Mutating a nanobody against a small EDRK-rich factor-like protein

The starting design is a 122-residue nanobody that rests all three of its binding loops, or CDRs, on a helical surface. Its target is the Small EDRK-rich factor-like N-terminal domain-containing protein from Flavilitoribacter nigricans, or possibly one domain of it. All structures and outcomes here are computed predictions, not experimental measurements.

Target sequence: MAASAQTATPKVADRQVNQQKRIIKGAKDGEVSKKEAVRLERQQKRINRSKKRAKADGEVTKKERAKLHARQNKASRNIKRAKKNNN

Starting nanobody: QVQLVESGGGLVQAGGSLRLSCAASGLDISDNGLGWFRQAPGKEREFVAAISWLDLTEYADSVKGRFTISRDNSKNTQYLQMNSLKPEDTAVYYCAASNLSLTRDLDDFDYWGQGTQVTVSS

Predicted complex (target, then binder):
Amino acid sequence: MAASAQTATPKVADRQVNQQKRIIKGAKDGEVSKKEAVRLERQQKRINRSKKRAKADGEVTKKERAKLHARQNKASRNIKRAKKNNN
Amino acid sequence: QVQLVESGGGLVQAGGSLRLSCAASGLDISDNGLGWFRQAPGKEREFVAAISWLDLTEYADSVKGRFTISRDNSKNTQYLQMNSLKPEDTAVYYCAASNLSLTRDLDDFDYWGQGTQVTVSS
């Protein structure tokens, strides 16, 4: 069986912008602490650096894109967890 | 419509200081990554400094310790304080804004100012 593909997966760049908006909104709404926001922003910076490394040879492969999305999935869970831990 | 307008450039002697300002309209700088780039004659535009909405900063090695990026959300304006200026700092300086929080890559900046000339005489 060939590797399956998701039919509605957003592009890496669109997800970066959306996750950035979630972090900012969460912090401005008081759902995410400043300390948590800094941690989440460091994760976003690492993802962007990984995207740039993947593009160094001209274009991002399917395997590289899947790896970036996996890291973005973890970042999405971390944003969600940070909102729950805002005590 | 987003507009970024630089000011504060000019002629200064080596060892001197300048403060550049970049006033934004049409976007809220508290929601953006901000930066400064520069381009000397015959060279490519290069990164100078960046600041996130959380005030996390990055600097090019050539300016670290001499330049300070900052922002004032209430005035929707970012600043570049340039101290201990050298002739090699002579360039057109551009402010920029990104949808990402903190980046030093020119391609990640979506909005650009028109540029302001900084000339450092020996």
């Amino acid at each position: 069986m060939a590797a399956s593909a998701q039919t509605a997966t957003p592009k890496v760049a669109d997800r970066q912008v959306n996750q950035q908006k979630r972090i900012i909104k969460g912090a401005k709404d008081g759902e995410v602490s400043k300390k948590e926001a800094v941690r989440l922003e460091r994760q976003q910076k690492r993802i962007n650096r990984s995207k740039k490394r993947a593009k160094a040879d001209g274009e991002v492969t399917k395997k590289e894109r899947a790896k970036l999305h996996a890291r973005q999935n973890k970042a999405s869970r971390n944003i969600k967890r940070a909102k729950k831990n805002n005590n | 419509q987003v507009q970024l307008v630089e000011s504060g450039g000019g002629l200064v002697q080596a060892g001197g200081s300048l403060r550049l300002s970049c006033a934004a309209s049409g976007l809220d700088i508290s929601d953006n990554g901000l930066g400064w780039f520069r381009q000397a004659p015959g060279k490519e535009r290069e990164f100078v400094a960046a600041i996130s909405w959380l005030d996390l900063t990055e600097y090019a090695d050539s300016v670290k310790g001499r330049f300070t990026i900052s922002r004032d959300n209430s005035k929707n304006t970012q600043y570049l304080q340039m101290n201990s200026l050298k002739p090699e700092d002579t360039a057109v300086y551009y402010c920029a804004a990104s949808n990402l929080s903190l980046t030093r890559d020119l391609d990640d900046f979506d909005y650009w100012g028109q540029g302001t000339q900084v000339t450092v005489s020996s």

Numbering is sequential along each chain and follows no antibody scheme. In CDR1, S30 and D31 meet target K28. In CDR2, W53 lies against target I23, I24, A27, A37 and E41, with L54 alongside, while E58 pairs with target K45. In CDR3, N99 rests on target V17, S101 hydrogen bonds to target E41, and D105 and D108 pair with target K52. Each variant makes one mutation in the template, the best design so far, and is compared with it.

Could S to P at position 101 boost the nanobody's affinity? Prediction: No, it likely reduces binding sharply. This CDR3 serine hydrogen bonds to target E41, and with proline the nanobody has no reliable placement. Proline restricts the backbone and lacks an amide hydrogen, so it may distort the loop.

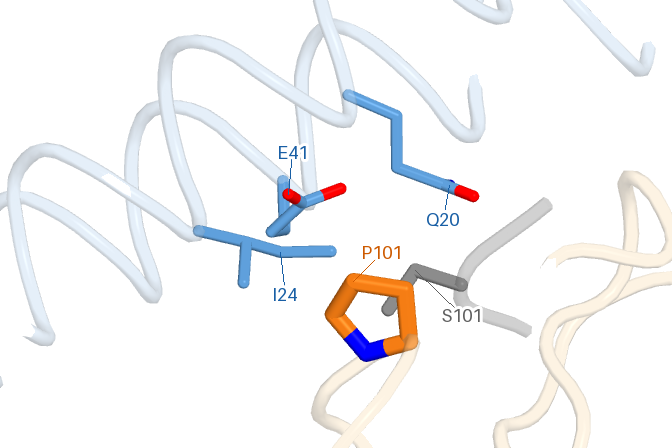
S to P at position 101, with the old side chain in gray, the new one in orange, and target Q20, I24 and E41 in blue. Only one of the repeated predictions is pictured each time, with dashes for its possible hydrogen bonds; some don't hold up in repeat predictions, and the text doesn't count them.

Does L to Y at position 102 give a stronger binder, a weaker binder or no change? Prediction: A much weaker binder. The CDR3 leucine only grazes target K45, yet tyrosine leaves the binding arrangement uncertain. So light a contact does not explain the drop, though the larger ring may be hard to accommodate.

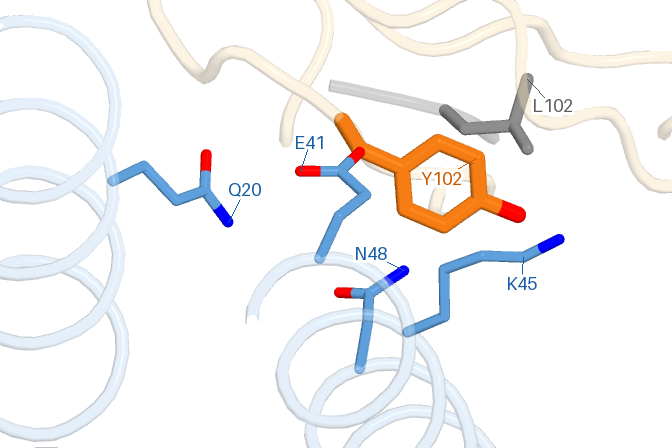
L to Y at position 102, with target Q20, E41, K45 and N48.

What is the verdict on E to W at position 58? Prediction: Strongly detrimental. The CDR2 glutamate forms a salt bridge with target K45, whereas the variant yields no convincing complex. Trading a negative charge for a bulky neutral ring probably removes an attraction this template relies on.

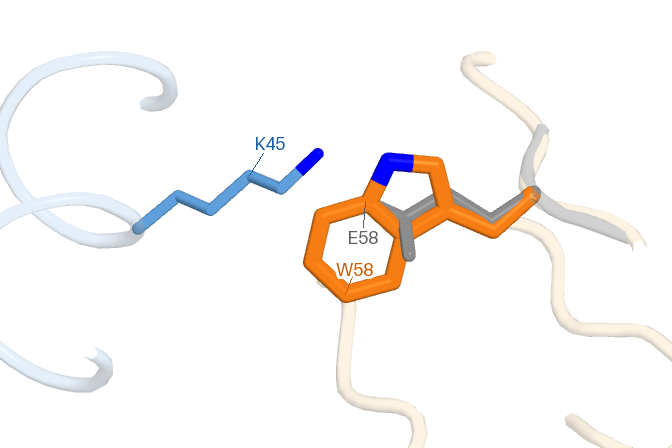
E to W at position 58, overlaid on the earlier design's pose, with target K45.

What does W to R at position 53 do to binding? Prediction: It impairs binding. Tryptophan covers target I23, I24, A27, A37 and E41 and hydrogen bonds to E41, while arginine keeps only I24. Other contacts rearrange: binder S52 gains a hydrogen bond to target E41, for instance, and binder S30 loses its bond to target K28. A flexible, charged chain seems a poor cover for this mostly nonpolar patch.

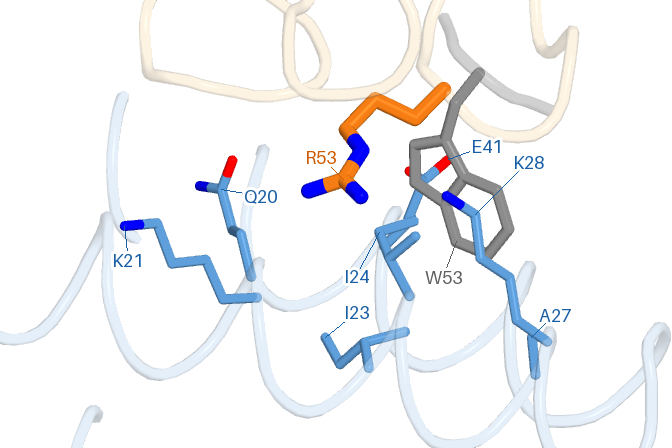
W to R at position 53, with target residues including I23, I24, A27 and E41.

Could L to V at position 100 strengthen binding? Prediction: No, it likely reduces binding. The CDR3 leucine brushes target Q16 and N48. With valine, the nanobody docks differently and the residue brushes target V38 and E41 instead. Leucine may help set the loop's orientation despite touching so little.

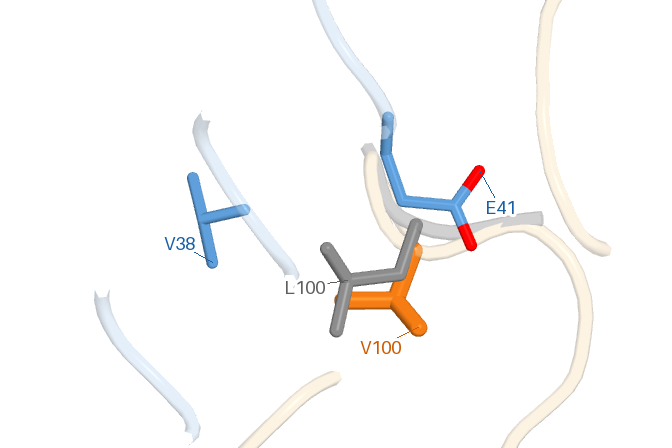
L to V at position 100, with the old binder overlaid on the new pose beside target V38 and E41.

Where does D to W at position 31 belong: stronger binder, weaker binder or no change? Prediction: A far weaker binder. The CDR1 aspartate makes a salt bridge with target K28, and the variant finds no dependable position. Tryptophan cannot replace that charge pairing, and its bulk may add to the problem.

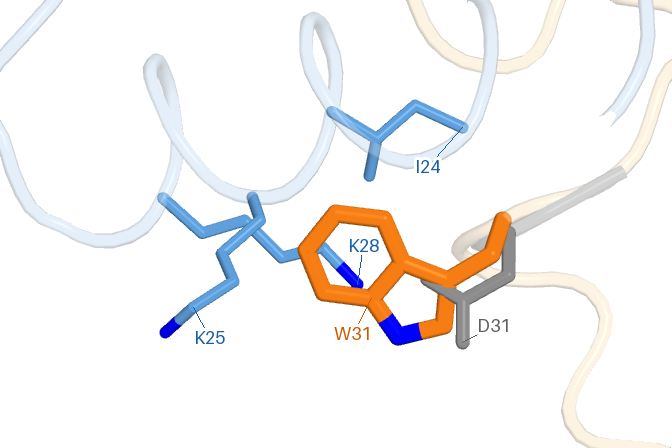
D to W at position 31, overlaid on the earlier design's pose, with target I24, K25 and K28.

The verdict on L to R at position 100? Prediction: Detrimental. In place of leucine's light touch on target Q16 and N48, arginine lies against target V38 and E41 and forms a salt bridge with E41. These contacts come with a different docking arrangement, which suggests that a new charge pair need not make up for leaving the original fit.

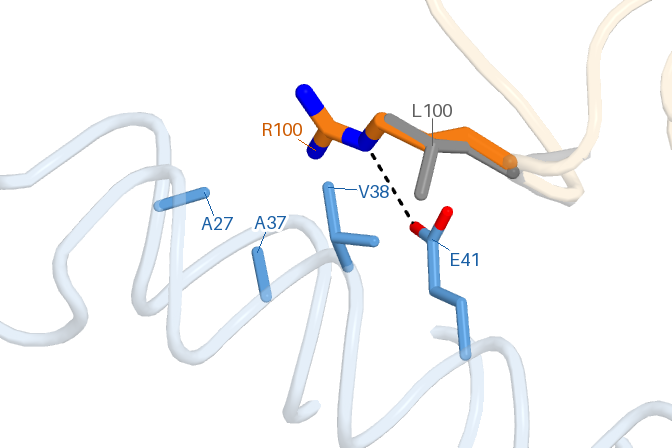
L to R at position 100, with the old binder overlaid on the new pose beside target A27, A37, V38 and E41.

How does S to Y at position 30 affect binding? Prediction: It impairs binding. The CDR1 serine hydrogen bonds to target K28, while tyrosine only leans against it. That lysine appears better served by a small polar partner than by a ring.

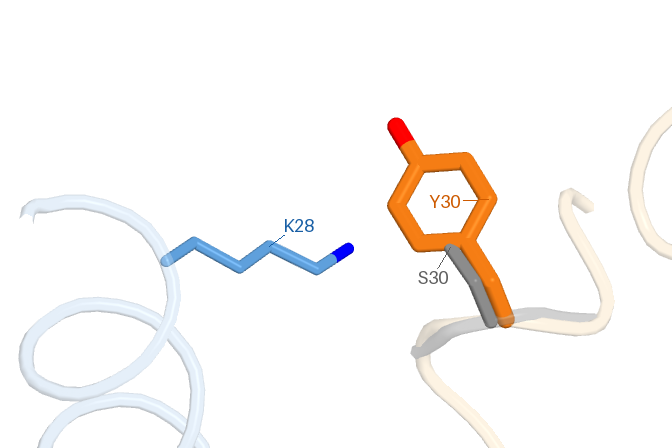
S to Y at position 30, with target K28.

Could L to D at position 54 raise affinity? Prediction: No, it likely lowers it a great deal. The CDR2 leucine sits against target A37, V38 and E41, and with aspartate no clear binding mode emerges. A negative charge is probably unwelcome next to nonpolar side chains and a glutamate.

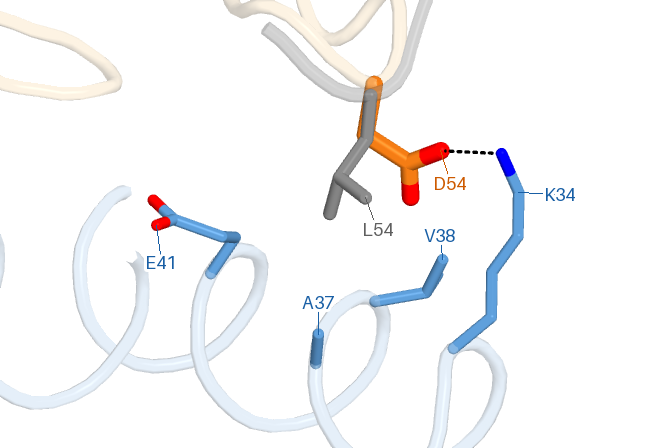
L to D at position 54, with target K34, A37, V38 and E41.

Is the binder stronger, weaker or unchanged with G to A at position 33? Prediction: Stronger. Neither residue makes steady contact with the target from this CDR1 position, but binder L100 now settles against target V17. Alanine is less flexible than glycine and may act indirectly by supporting the loops. This variant becomes the template.

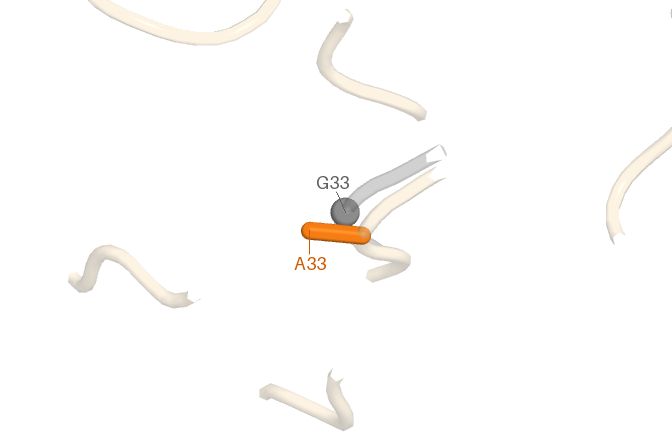
G to A at position 33, with no target residue close enough to be drawn.

What is the verdict on S to A at position 101? Prediction: Strongly detrimental. In the new template, serine only skims target Q20, E41, Q44 and K45. Alanine nestles against target Q20 and I24 as the nanobody shifts, and binder S30, W53 and N99 lose their respective interactions with target K28, A37 and V17. The local gain seems to be outweighed by losses across all three loops.

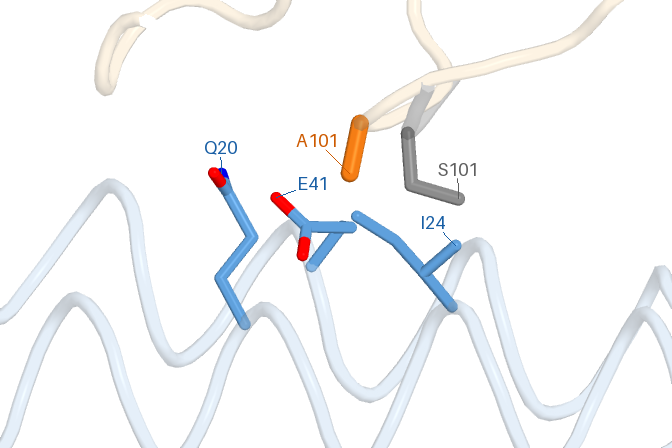
S to A at position 101, with the old binder overlaid on the new pose beside target Q20, I24 and E41.

What does N to H at position 99 do to binding? Prediction: It impairs binding severely. The CDR3 asparagine rests against target V17, and with histidine the nanobody cannot be placed with confidence. The ring may not fit the space that the smaller amide occupies.

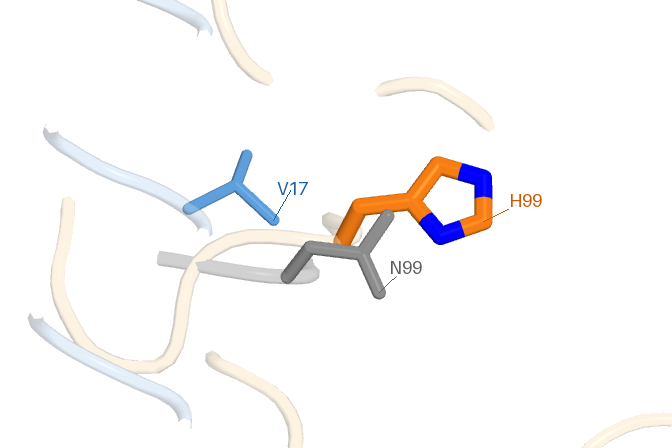
N to H at position 99, with target V17.

Could D to Q at position 108 tighten binding? Prediction: No, it likely weakens binding greatly. The CDR3 aspartate hydrogen bonds to target N48 and forms a salt bridge with target K52, while glutamine merely rests against N48. Binder W53 and N99 also lose touch with target A37 and V17, although binder L56 gains target V38. The missing charge is a plausible cause.

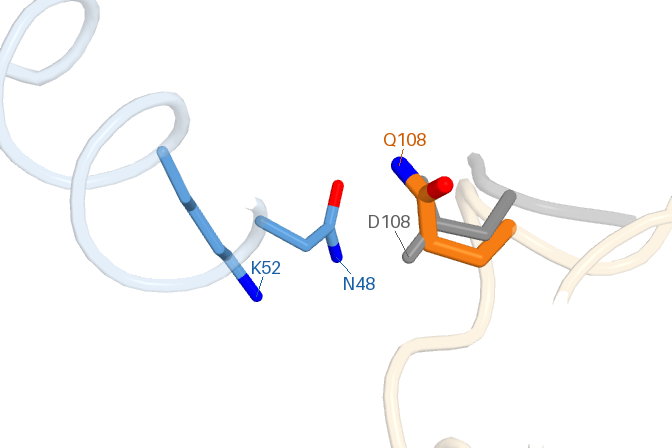
D to Q at position 108, with target N48 and K52.

Does E to G at position 58 make the binder stronger, weaker or no different? Prediction: Much weaker. Glycine cannot keep the salt bridge to target K45, and no trustworthy complex results. Since both a very large residue and the smallest one fare badly here, the lost charge is a likelier explanation than size.

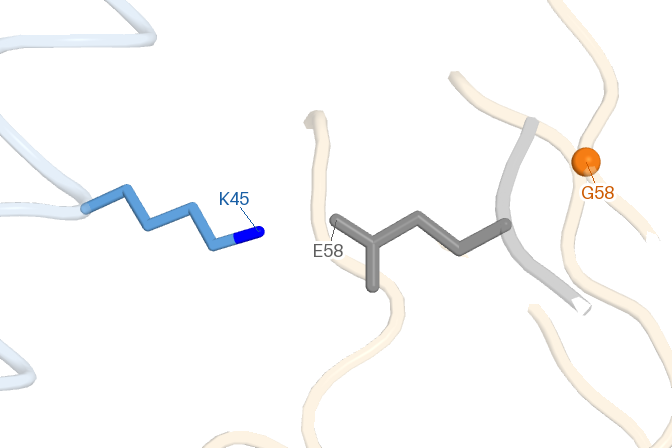
E to G at position 58, with target K45.

The verdict on W to M at position 53? Prediction: Highly detrimental. Tryptophan spans the patch around target I24 and A37 and hydrogen bonds to target E41, whereas methionine leaves the docking unresolved. Taken with the arginine variant, this suggests that neither a nonpolar chain nor a hydrogen bond donor can stand in for the broad, flat ring.

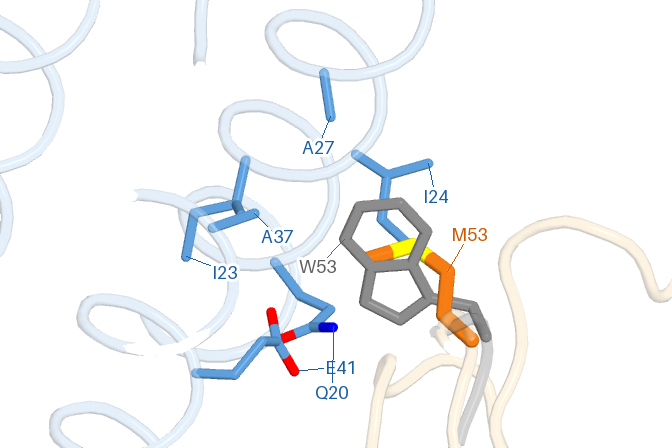
W to M at position 53, overlaid on the earlier design's pose, with target Q20, I23, I24, A27, A37 and E41.

How does N to V at position 99 affect binding? Prediction: It impairs binding. Asparagine's close contact with target V17 gives way to a faint touch on target V17 and Q20. Valine is more hydrophobic, but as with histidine, its shape may suit the site less well.

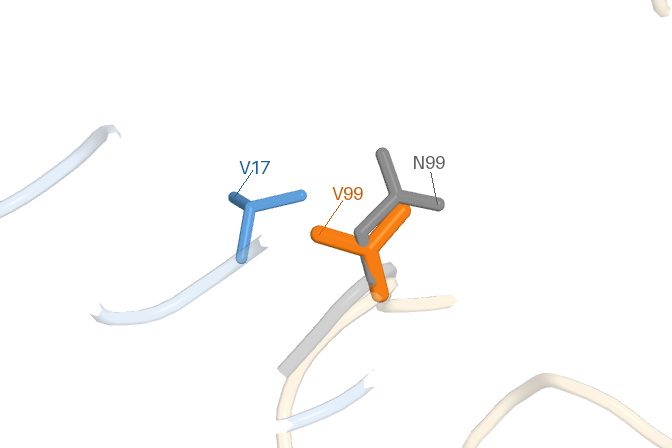
N to V at position 99, with target V17.

Could S to F at position 101 boost affinity? Prediction: Yes, it likely boosts binding. Where serine only skims the surface, phenylalanine lies against target E41, Q44, K45 and N48, and binder S30 adds a backbone hydrogen bond to target K28. Binder L54 loses target A37 and V38, and binder E58 loses its salt bridge to target K45. The ring probably compensates by covering the carbon-rich stems of those polar target side chains. This variant becomes the template.

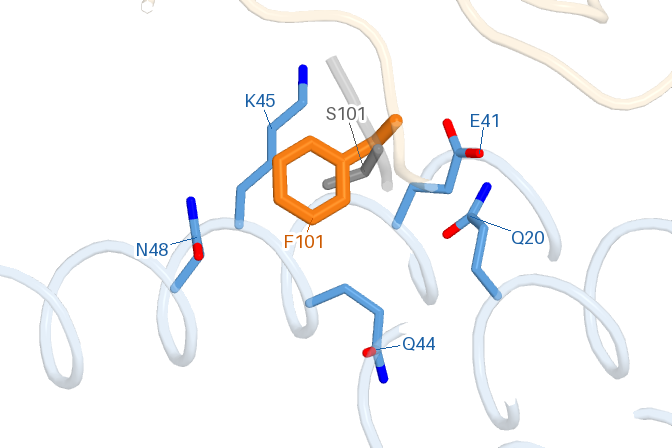
S to F at position 101, with target Q20, E41, Q44, K45 and N48.

The best design overall carries G to A at position 33 and S to F at position 101. It is predicted to bind better than the starting design, with moderate confidence in its modelled interface.

Final nanobody: QVQLVESGGGLVQAGGSLRLSCAASGLDISDNALGWFRQAPGKEREFVAAISWLDLTEYADSVKGRFTISRDNSKNTQYLQMNSLKPEDTAVYYCAASNLFLTRDLDDFDYWGQGTQVTVSS

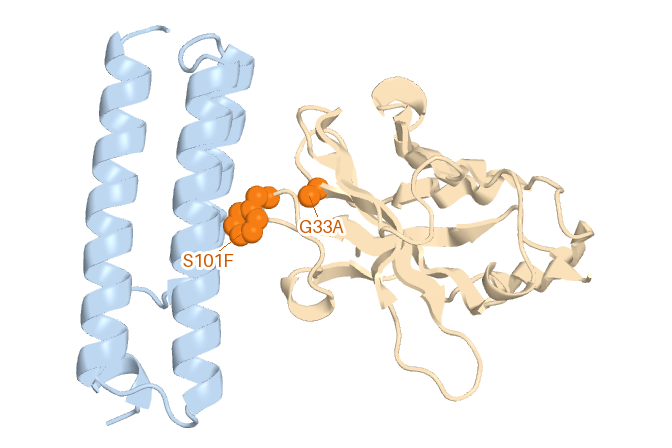
The whole final complex, with the target in pale blue, the binder in pale orange and the side chains that differ from the start as orange spheres.

For this target, the predictions favor a binder with two aromatic anchors: W53 on the patch formed by target I24, A27, A37 and E41, and F101 across target E41, Q44, K45 and N48. Around them, they favor small polar or acidic partners for the lysines, with S30 and D31 facing target K28, and D105 and D108 facing target K52. Binder N99 and L100 cover target V17, apparently helped from a distance by alanine at position 33.

The predictions argue against flexible replacements for W53, proline or alanine at 101, bulky rings at 30, 31 or 102, histidine or valine at 99, valine or arginine at 100, and losing the charge at 108. They also prefer leucine at 54 and glutamate at 58, though both were tested only before F101 was present, and both lose contacts in the final design.